# A nanobody against ribosomal protein uS17, mutation by mutation

One valine on a strand of the target lay against three nanobody side chains at once, with lysines nearby. The target was uS17, a protein of the small ribosomal subunit of Bacillus subtilis. Every structure and outcome here was computed: a score for the predicted interface, rather than an experiment, settled each comparison.

The target sequence: SERNQRKVYQGRVVSDKMDKTITVVVETYKKHTLYGKRVKYSKKFKAHDENNQAKIGDIVKIMETRPLSATKRFRLVEVVEEAVII

The starting nanobody: EVQLLESGGGEVQPGGSLRLSCAASGFTSPIITESWYRQAPGKQREWVSTISSNGREAIAESVKGRFTISRDNAKNTLYLQMSSLRAEDTAVYYCATLADDDDDDKEDVVYYWGQGTLVTVKP

Structure prediction before any mutation:
Amino acid sequence: SERNQRKVYQGRVVSDKMDKTITVVVETYKKHTLYGKRVKYSKKFKAHDENNQAKIGDIVKIMETRPLSATKRFRLVEVVEEAVII
Amino acid sequence: EVQLLESGGGEVQPGGSLRLSCAASGFTSPIITESWYRQAPGKQREWVSTISSNGREAIAESVKGRFTISRDNAKNTLYLQMSSLRAEDTAVYYCATLADDDDDDKEDVVYYWGQGTLVTVKP
């Protein structure tokens, strides 16, 4: 499909302090340079959250979009699992 | 060297209380979040609670109203106050700290994990 080029990630929201912006941590893998072994590591991504829907602790899906700022290249797709905010 | 040392686990009766501690040392990169996770025998590791570097707190629905996360900045120690404990809370509890990686890739982050402390709730 023509639309298969956009990356979709699932991860946990670790910051929601900026208006309409969340930071999401996604677990991923990269090949270990020795013996080709894959090693888990994590990346953080900033995503646009137009309605301030997602909160710290939530599990969310985010999708790659045109850059919205120097560091914001994703948008919120859905909240998969909600945390309780204290 | 980064170290996370959990303590405070033990055996407790249903309805009882425990306070878990996680003493942290050796971090040289900015901390993003500090969290508690738990893993019961035969189950996947489950998120329990998180506190961010700016003080925002979140907890899992399953422990709402029973568990409270807090931090003592002077002692560099994370706490989990557990009350109204139930049999399903039996698990090894882990503290986990998410920090920026020191390399040039600003998107890289690293989780550091403690060894875990066992909490057993028995009738």
């Amino acid at each position: 499909s023509e639309r298969n080029q956009r990356k979709v990630y699932q991860g946990r929201v670790v910051s929601d302090k900026m208006d309409k912006t969340i930071t999401v941590v996604v677990e991923t893998y990269k090949k270990h340079t020795l013996y080709g072994k894959r090693v888990k590591y994590s990346k953080k991504f900033k995503a646009h959250d137009e309605n301030n829907q997602a909160k710290i602790g939530d599990i969310v899906k985010i999708m790659e979009t045109r850059p919205l700022s120097a560091t914001k290249r994703f948008r919120l797709v859905e909240v998969v699992e909600e945390a309780v905010i204290i | 060297e980064v170290q996370l040392l959990e303590s405070g686990g033990g055996e407790v009766q249903p309805g009882g209380s425990l306070r878990l501690s996680c003493a942290a040392s050796g971090f040289t990169s900015p901390i993003i979040t500090e969290s508690w996770y738990r893993q019961a025998p035969g189950k996947q590791r489950e998120w329990v609670s998180t506190i961010s570097s700016n003080g925002r707190e979140a907890i899992a629905e399953s422990v709402k109203g029973r568990f409270t996360i807090s931090r003592d900045n002077a002692k560099n120690t994370l706490y989990l106050q557990m009350s109204s404990l139930r049999a399903e809370d039996t698990a090894v509890y882990y503290c986990a700290t998410l920090a920026d990686d020191d390399d040039d890739d600003k998107e890289d982050v690293v989780y550091y994990w403690g060894q875990g402390t066992l909490v057993t709730v028995k009738p």

Numbering ran sequentially along each chain, not by an antibody scheme. That valine was the target's Val14, touched by the binder's Ile32, Thr33 and Leu98. An acidic CDR3 lay along target residues Tyr41 to Lys44, while CDR2 reached the target's Asp16, Ile56 and C-terminal tail. Each mutant was made from the best design so far, the incumbent, and judged against it.

## Lys106Asp

We began in CDR3, where Lys106 only grazed the target's Lys44. With aspartate there, the score was about level, and the incumbent stayed. Asp106 found no lasting partner, and the binder's Asp105 lost its salt bridge to target Lys43 at no evident net cost.

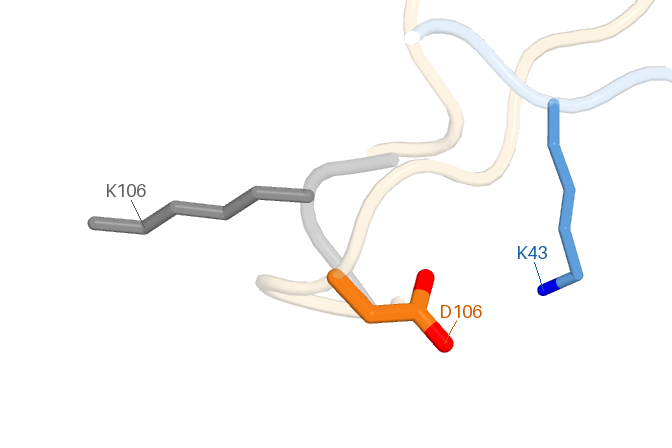
Lys106Asp near target Lys43, with the old side chain gray, the new one orange and the target blue. The close-ups each come from a single predicted structure, whose polar contacts are dashed; the text goes by what most predictions agree on, which may be fewer bonds.

## Lys106Gln

The same peripheral lysine next became a neutral glutamine. The modelled interface was essentially unchanged. Glutamine also just brushed target Lys44, suggesting that charge mattered little here.

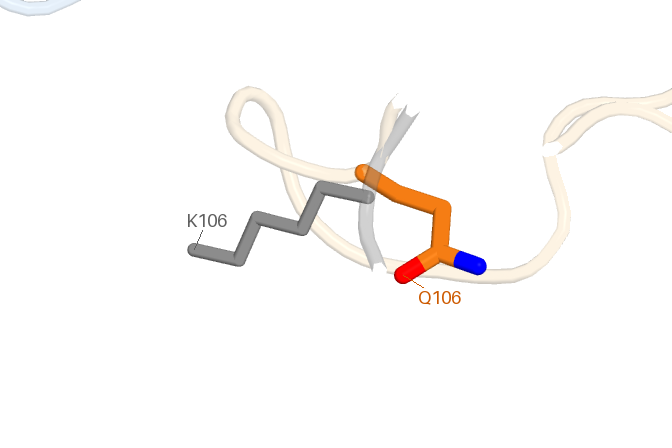
Lys106Gln, with no target residue near enough to draw.

## Lys106Pro

Proline then replaced that lysine at the fringe of target Lys44. This mutant was predicted to bind more tightly and became the incumbent. Pro106 itself hardly met the target, but its neighbour Glu107 gained a salt bridge to target Arg73. Proline restricts the backbone, so it may have held the loop in a useful shape.

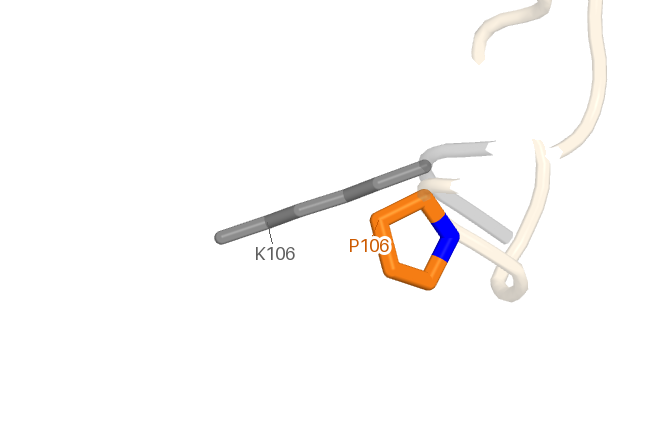
Lys106Pro, with no target residue within drawing range.

## Pro106Gln and Val109Asn

Two CDR3 residues changed together: the lightly engaged Pro106, and Val109, which nestled against target Val25, Ser42, Lys43 and Lys44 and shared a backbone hydrogen bond with Ser42. The modelled interface deteriorated sharply. The nanobody could no longer be placed reliably. Glutamine had been tolerated at 106 earlier, so suspicion fell on the polar Asn109, though the loss of proline could have contributed.

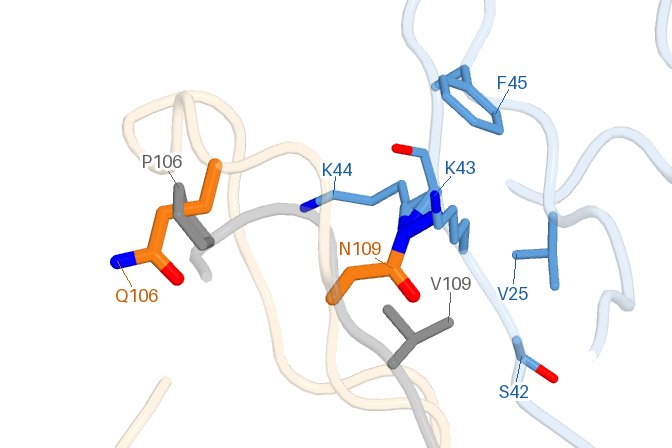
Pro106Gln and Val109Asn, with target Val25 and Ser42 through Phe45.

## Arg56Phe

In CDR2, Arg56 formed a salt bridge with target Asp16 and leaned on target Ile56. Phenylalanine in its place was far inferior by the score. No trustworthy arrangement emerged, perhaps because a rigid, uncharged ring could neither pair with the aspartate nor fit as arginine had.

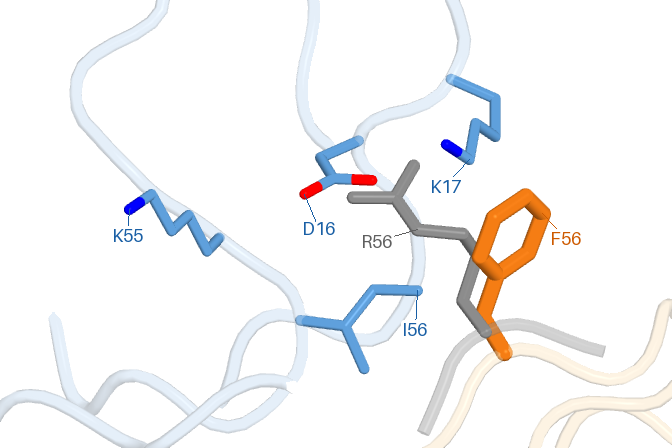
Arg56Phe among target Asp16, Lys17, Lys55 and Ile56.

## Val109Thr

Now Val109 changed alone, in its seat between target Val25 and the Ser42 to Lys44 strand. The threonine mutant was predicted to bind much more weakly. Its position on the target was uncertain. Threonine has nearly valine's shape, with a hydroxyl replacing a methyl, so this spot probably needed a fully nonpolar side chain.

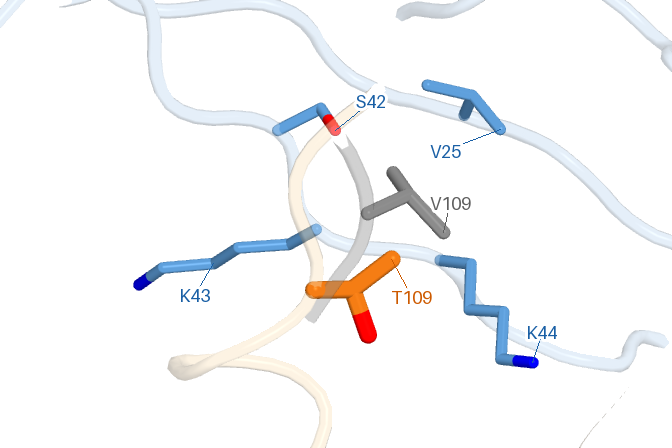
Val109Thr beside target Val25, Ser42, Lys43 and Lys44.

## Asp108Gly

Next door, Asp108 rested against target Tyr41, hydrogen-bonded to it and formed a salt bridge with target Lys43. Glycine brought a large deterioration in the modelled interface. No dependable contacts could be read, but removing the side chain presumably both sacrificed those interactions and loosened the loop.

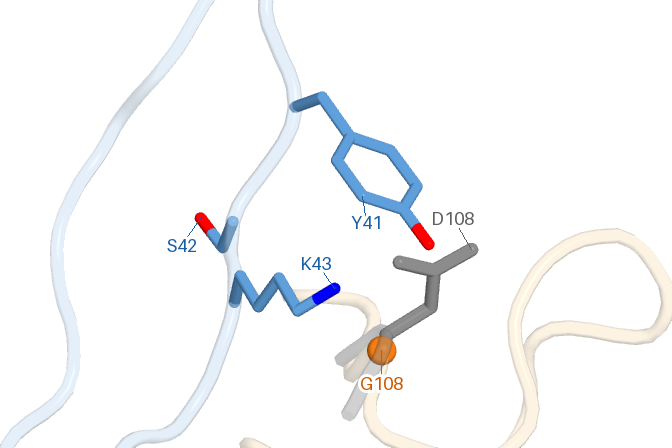
Asp108Gly with target Tyr41, Ser42 and Lys43.

## Thr33Asp

We came then to CDR1, where Thr33 lay against target Val14. Aspartate was inferior by the score. It scarcely reached the valine, and the binder's Glu61 lost contact with target Val84. A carboxylate was probably a poor neighbour for this hydrophobic patch.

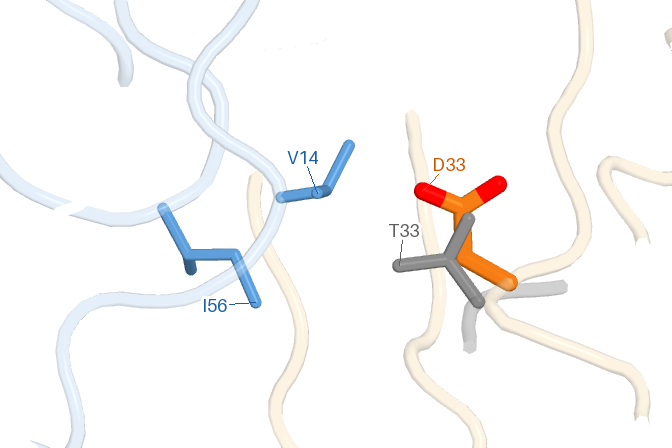
Thr33Asp near target Val14 and Ile56.

## Asp100Tyr

Asp100 in CDR3 made a salt bridge to target Lys44. When it became tyrosine, predicted binding was far weaker. The complex had no convincing geometry; the lost charge, the added bulk or both may have been responsible.

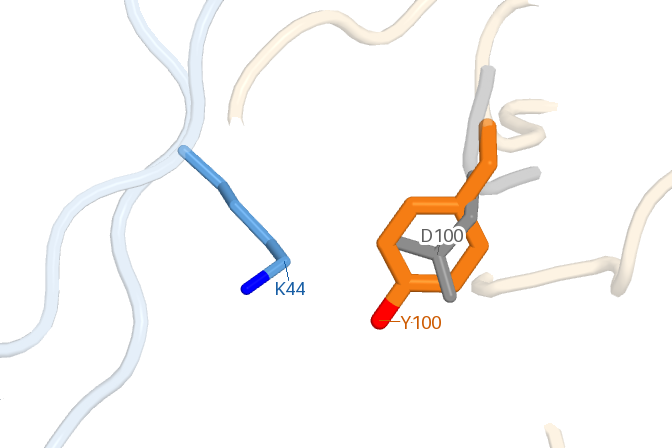
Asp100Tyr beside target Lys44.

## Thr33Met

Back at target Val14, the binder's Thr33 gave way to a long, nonpolar methionine. The mutant was greatly inferior by the score. The prediction did not settle on a binding mode. Taken with the aspartate result, this suggested a spot suited to something both small and uncharged.

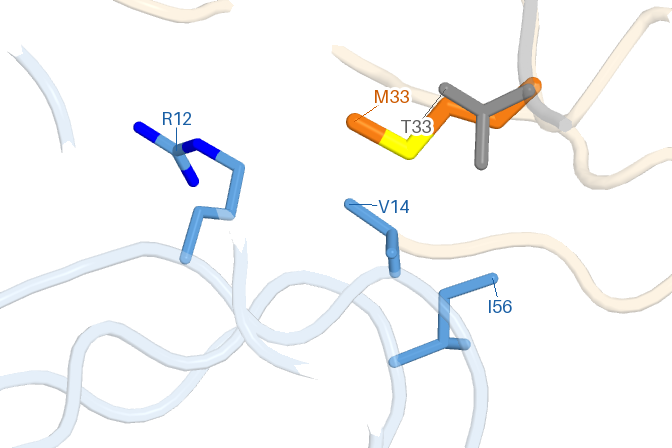
Thr33Met with target Arg12, Val14 and Ile56.

## Asp105Lys

This mutation reversed the charge of Asp105, a CDR3 salt-bridge partner of target Lys43. Predicted binding hardly moved, and the incumbent was kept. Lys105 made no consistent contact, while the binder's Glu107 left target Arg73 and Phe45 to pair with Lys43. A neighbouring acid had apparently covered the loss.

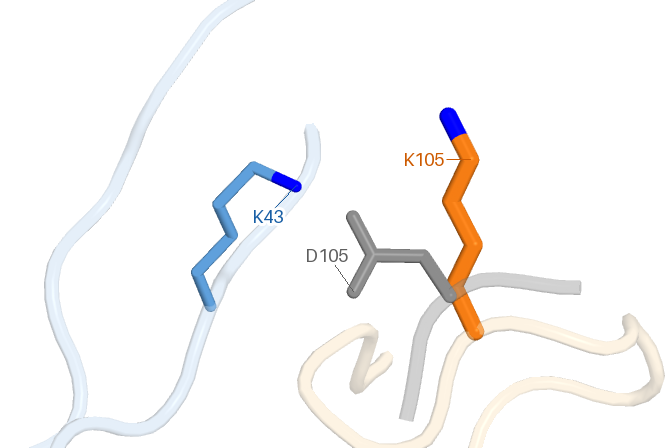
Asp105Lys near target Lys43.

## Ser52Val

Ser52 in CDR2 made only glancing contact with target Val14 and Ile56. With valine substituted, the modelled interface deteriorated severely. There was no reliable placement to inspect, and serine's sparse contacts did not explain the loss. Possibly a branched side chain lacked room.

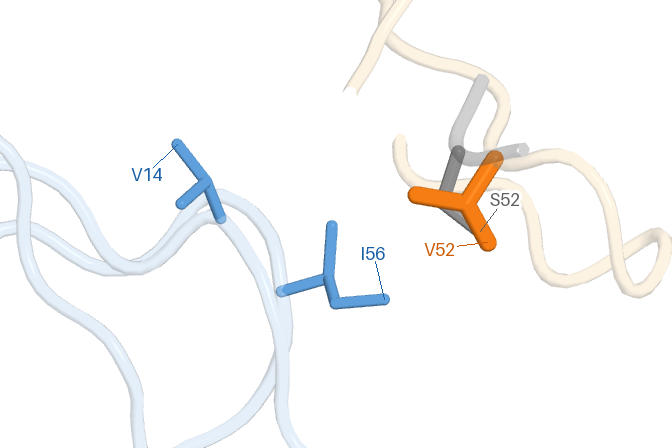
Ser52Val beside target Val14 and Ile56.

## Arg56Asn

Arg56, the partner of target Asp16 and Ile56, was this time shortened to asparagine. The mutant was predicted to bind more weakly. Asn56 only skimmed both residues. As with phenylalanine, the loss suggested that arginine's charge and reach mattered, though the small polar replacement cost less.

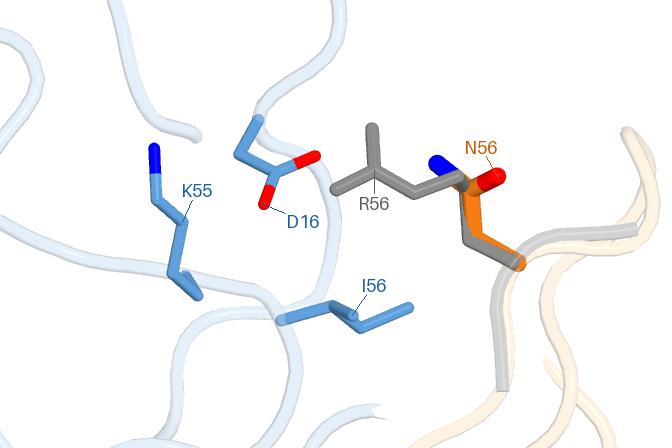
Arg56Asn with target Asp16, Lys55 and Ile56.

## Pro106Tyr and Asp108Gln

Here Pro106, at the edge of target Lys44, became tyrosine, and Asp108, which engaged target Tyr41 and Lys43, became glutamine. By the score, the pair was inferior. Tyr106 stayed peripheral, Gln108 merely brushed target Ser42 and Lys43, and the binder's Glu107 lost its bridge to target Arg73. Either mutation could have been costly, one by freeing the backbone and the other by removing a charge.

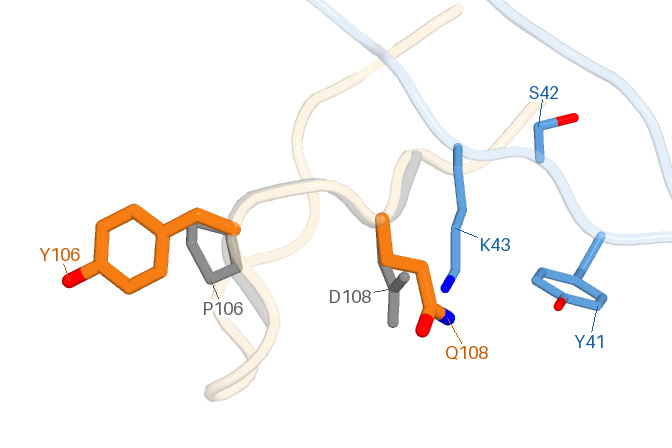
Pro106Tyr and Asp108Gln, with target Tyr41, Ser42 and Lys43.

## Asn54Tyr

Asn54 in CDR2 was in faint contact with target Lys17. With tyrosine, the modelled interface improved, and this mutant, still carrying Pro106, became the incumbent. Tyr54 lay against target Ser15 and Lys17 and hydrogen-bonded to Asp16 and to the backbone of Asp16 and Lys17. A large ring with a polar tip seemed to span a gap that asparagine had left open.

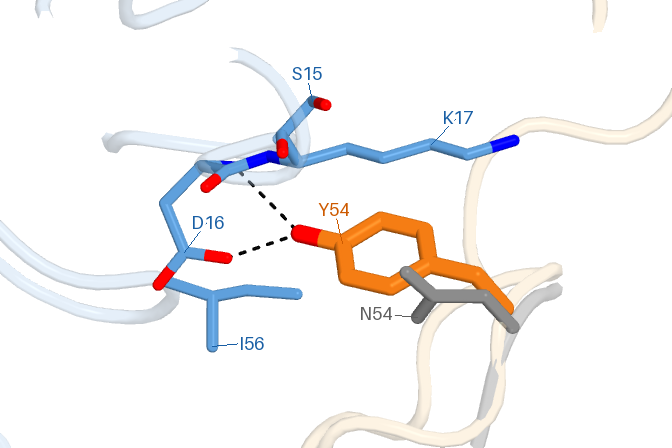
Asn54Tyr among target Ser15, Asp16, Lys17 and Ile56.

## Asp100Glu

Asp100, paired with target Lys44, was lengthened by one carbon. The score was much the same, so aspartate was retained. Glu100 rested against Lys44 without the salt bridge, and the binder's Ile32 and Pro106 gained contacts with that lysine. These may have compensated; a similar acid was tolerated where tyrosine had not been.

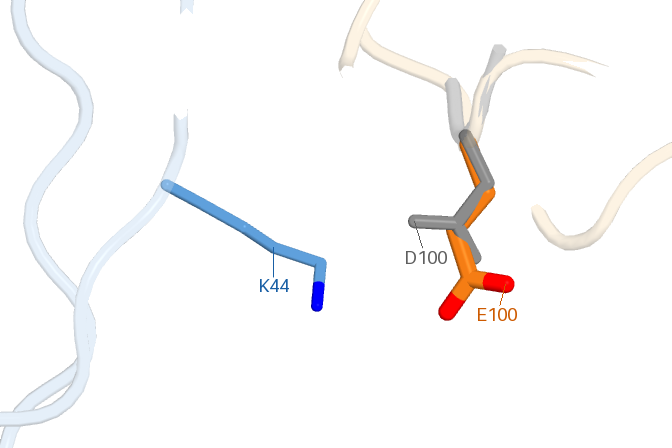
Asp100Glu beside target Lys44.

## Glu57Ala and Ile59Tyr

Both CDR2 residues ran along the target's tail. Glu57 touched target Ile86 and shared a backbone hydrogen bond with it; Ile59 did likewise with target Val84 and also touched Ile86. The double mutant was predicted to bind more tightly and took over as incumbent.

Tyr59 kept the backbone bond to Val84 and the packing against Ile86, while Ala57 barely engaged the tail. Elsewhere, the binder's Tyr54 and Glu61 lost their packing with target Ser15 and Val84, respectively. These contacts did not explain the gain, and neither mutation could be credited alone.

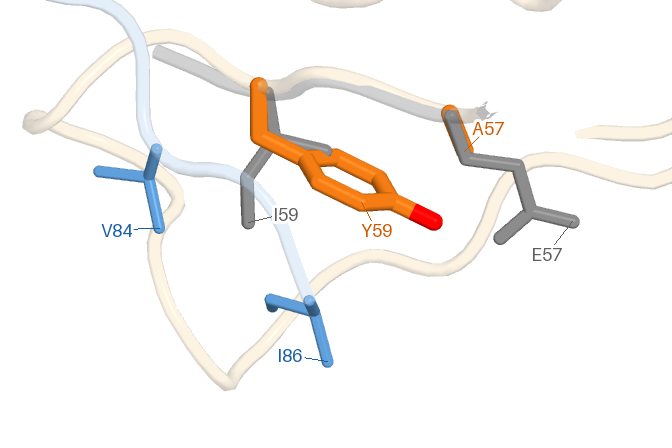
Glu57Ala and Ile59Tyr, with target Val84 and Ile86.

## Asn54Tyr, Glu57Ala, Ile59Tyr and Lys106Pro together

That incumbent was the best design overall. It was far superior to the start by the score, and its predicted interface was moderately confident.

Its sequence: EVQLLESGGGEVQPGGSLRLSCAASGFTSPIITESWYRQAPGKQREWVSTISSYGRAAYAESVKGRFTISRDNAKNTLYLQMSSLRAEDTAVYYCATLADDDDDDPEDVVYYWGQGTLVTVKP

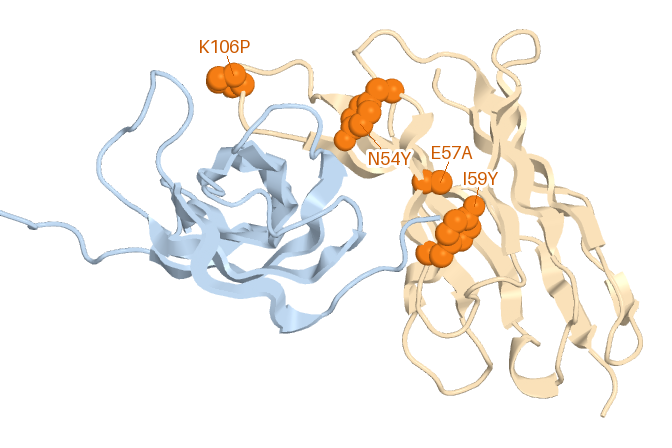
The whole final complex, with the target pale blue, the binder pale orange and side chains that differ from the start as orange spheres.

So what did this target want from a binder? Along its lysine-bearing strand, the predictions favored a CDR3 with nonpolar Val109, aspartate at 108, an acid at 100 and proline at 106, the last probably for loop shape. The charge at binder position 105 was negotiable.

Around target Val14, they favored the binder's small Thr33 and Ser52. At target Asp16 and Lys17, they preferred a long, positive Arg56 and a hydrogen-bonding aromatic at 54. Along the target's tail, they favored Ala57 and Tyr59 as a pair, with the backbone bond at 59 preserved.

The changes to avoid, by these predictions, were polarity at 109, bulk at 33, 52 or 100, an acid at 33, and loss of charge at 56 or 108.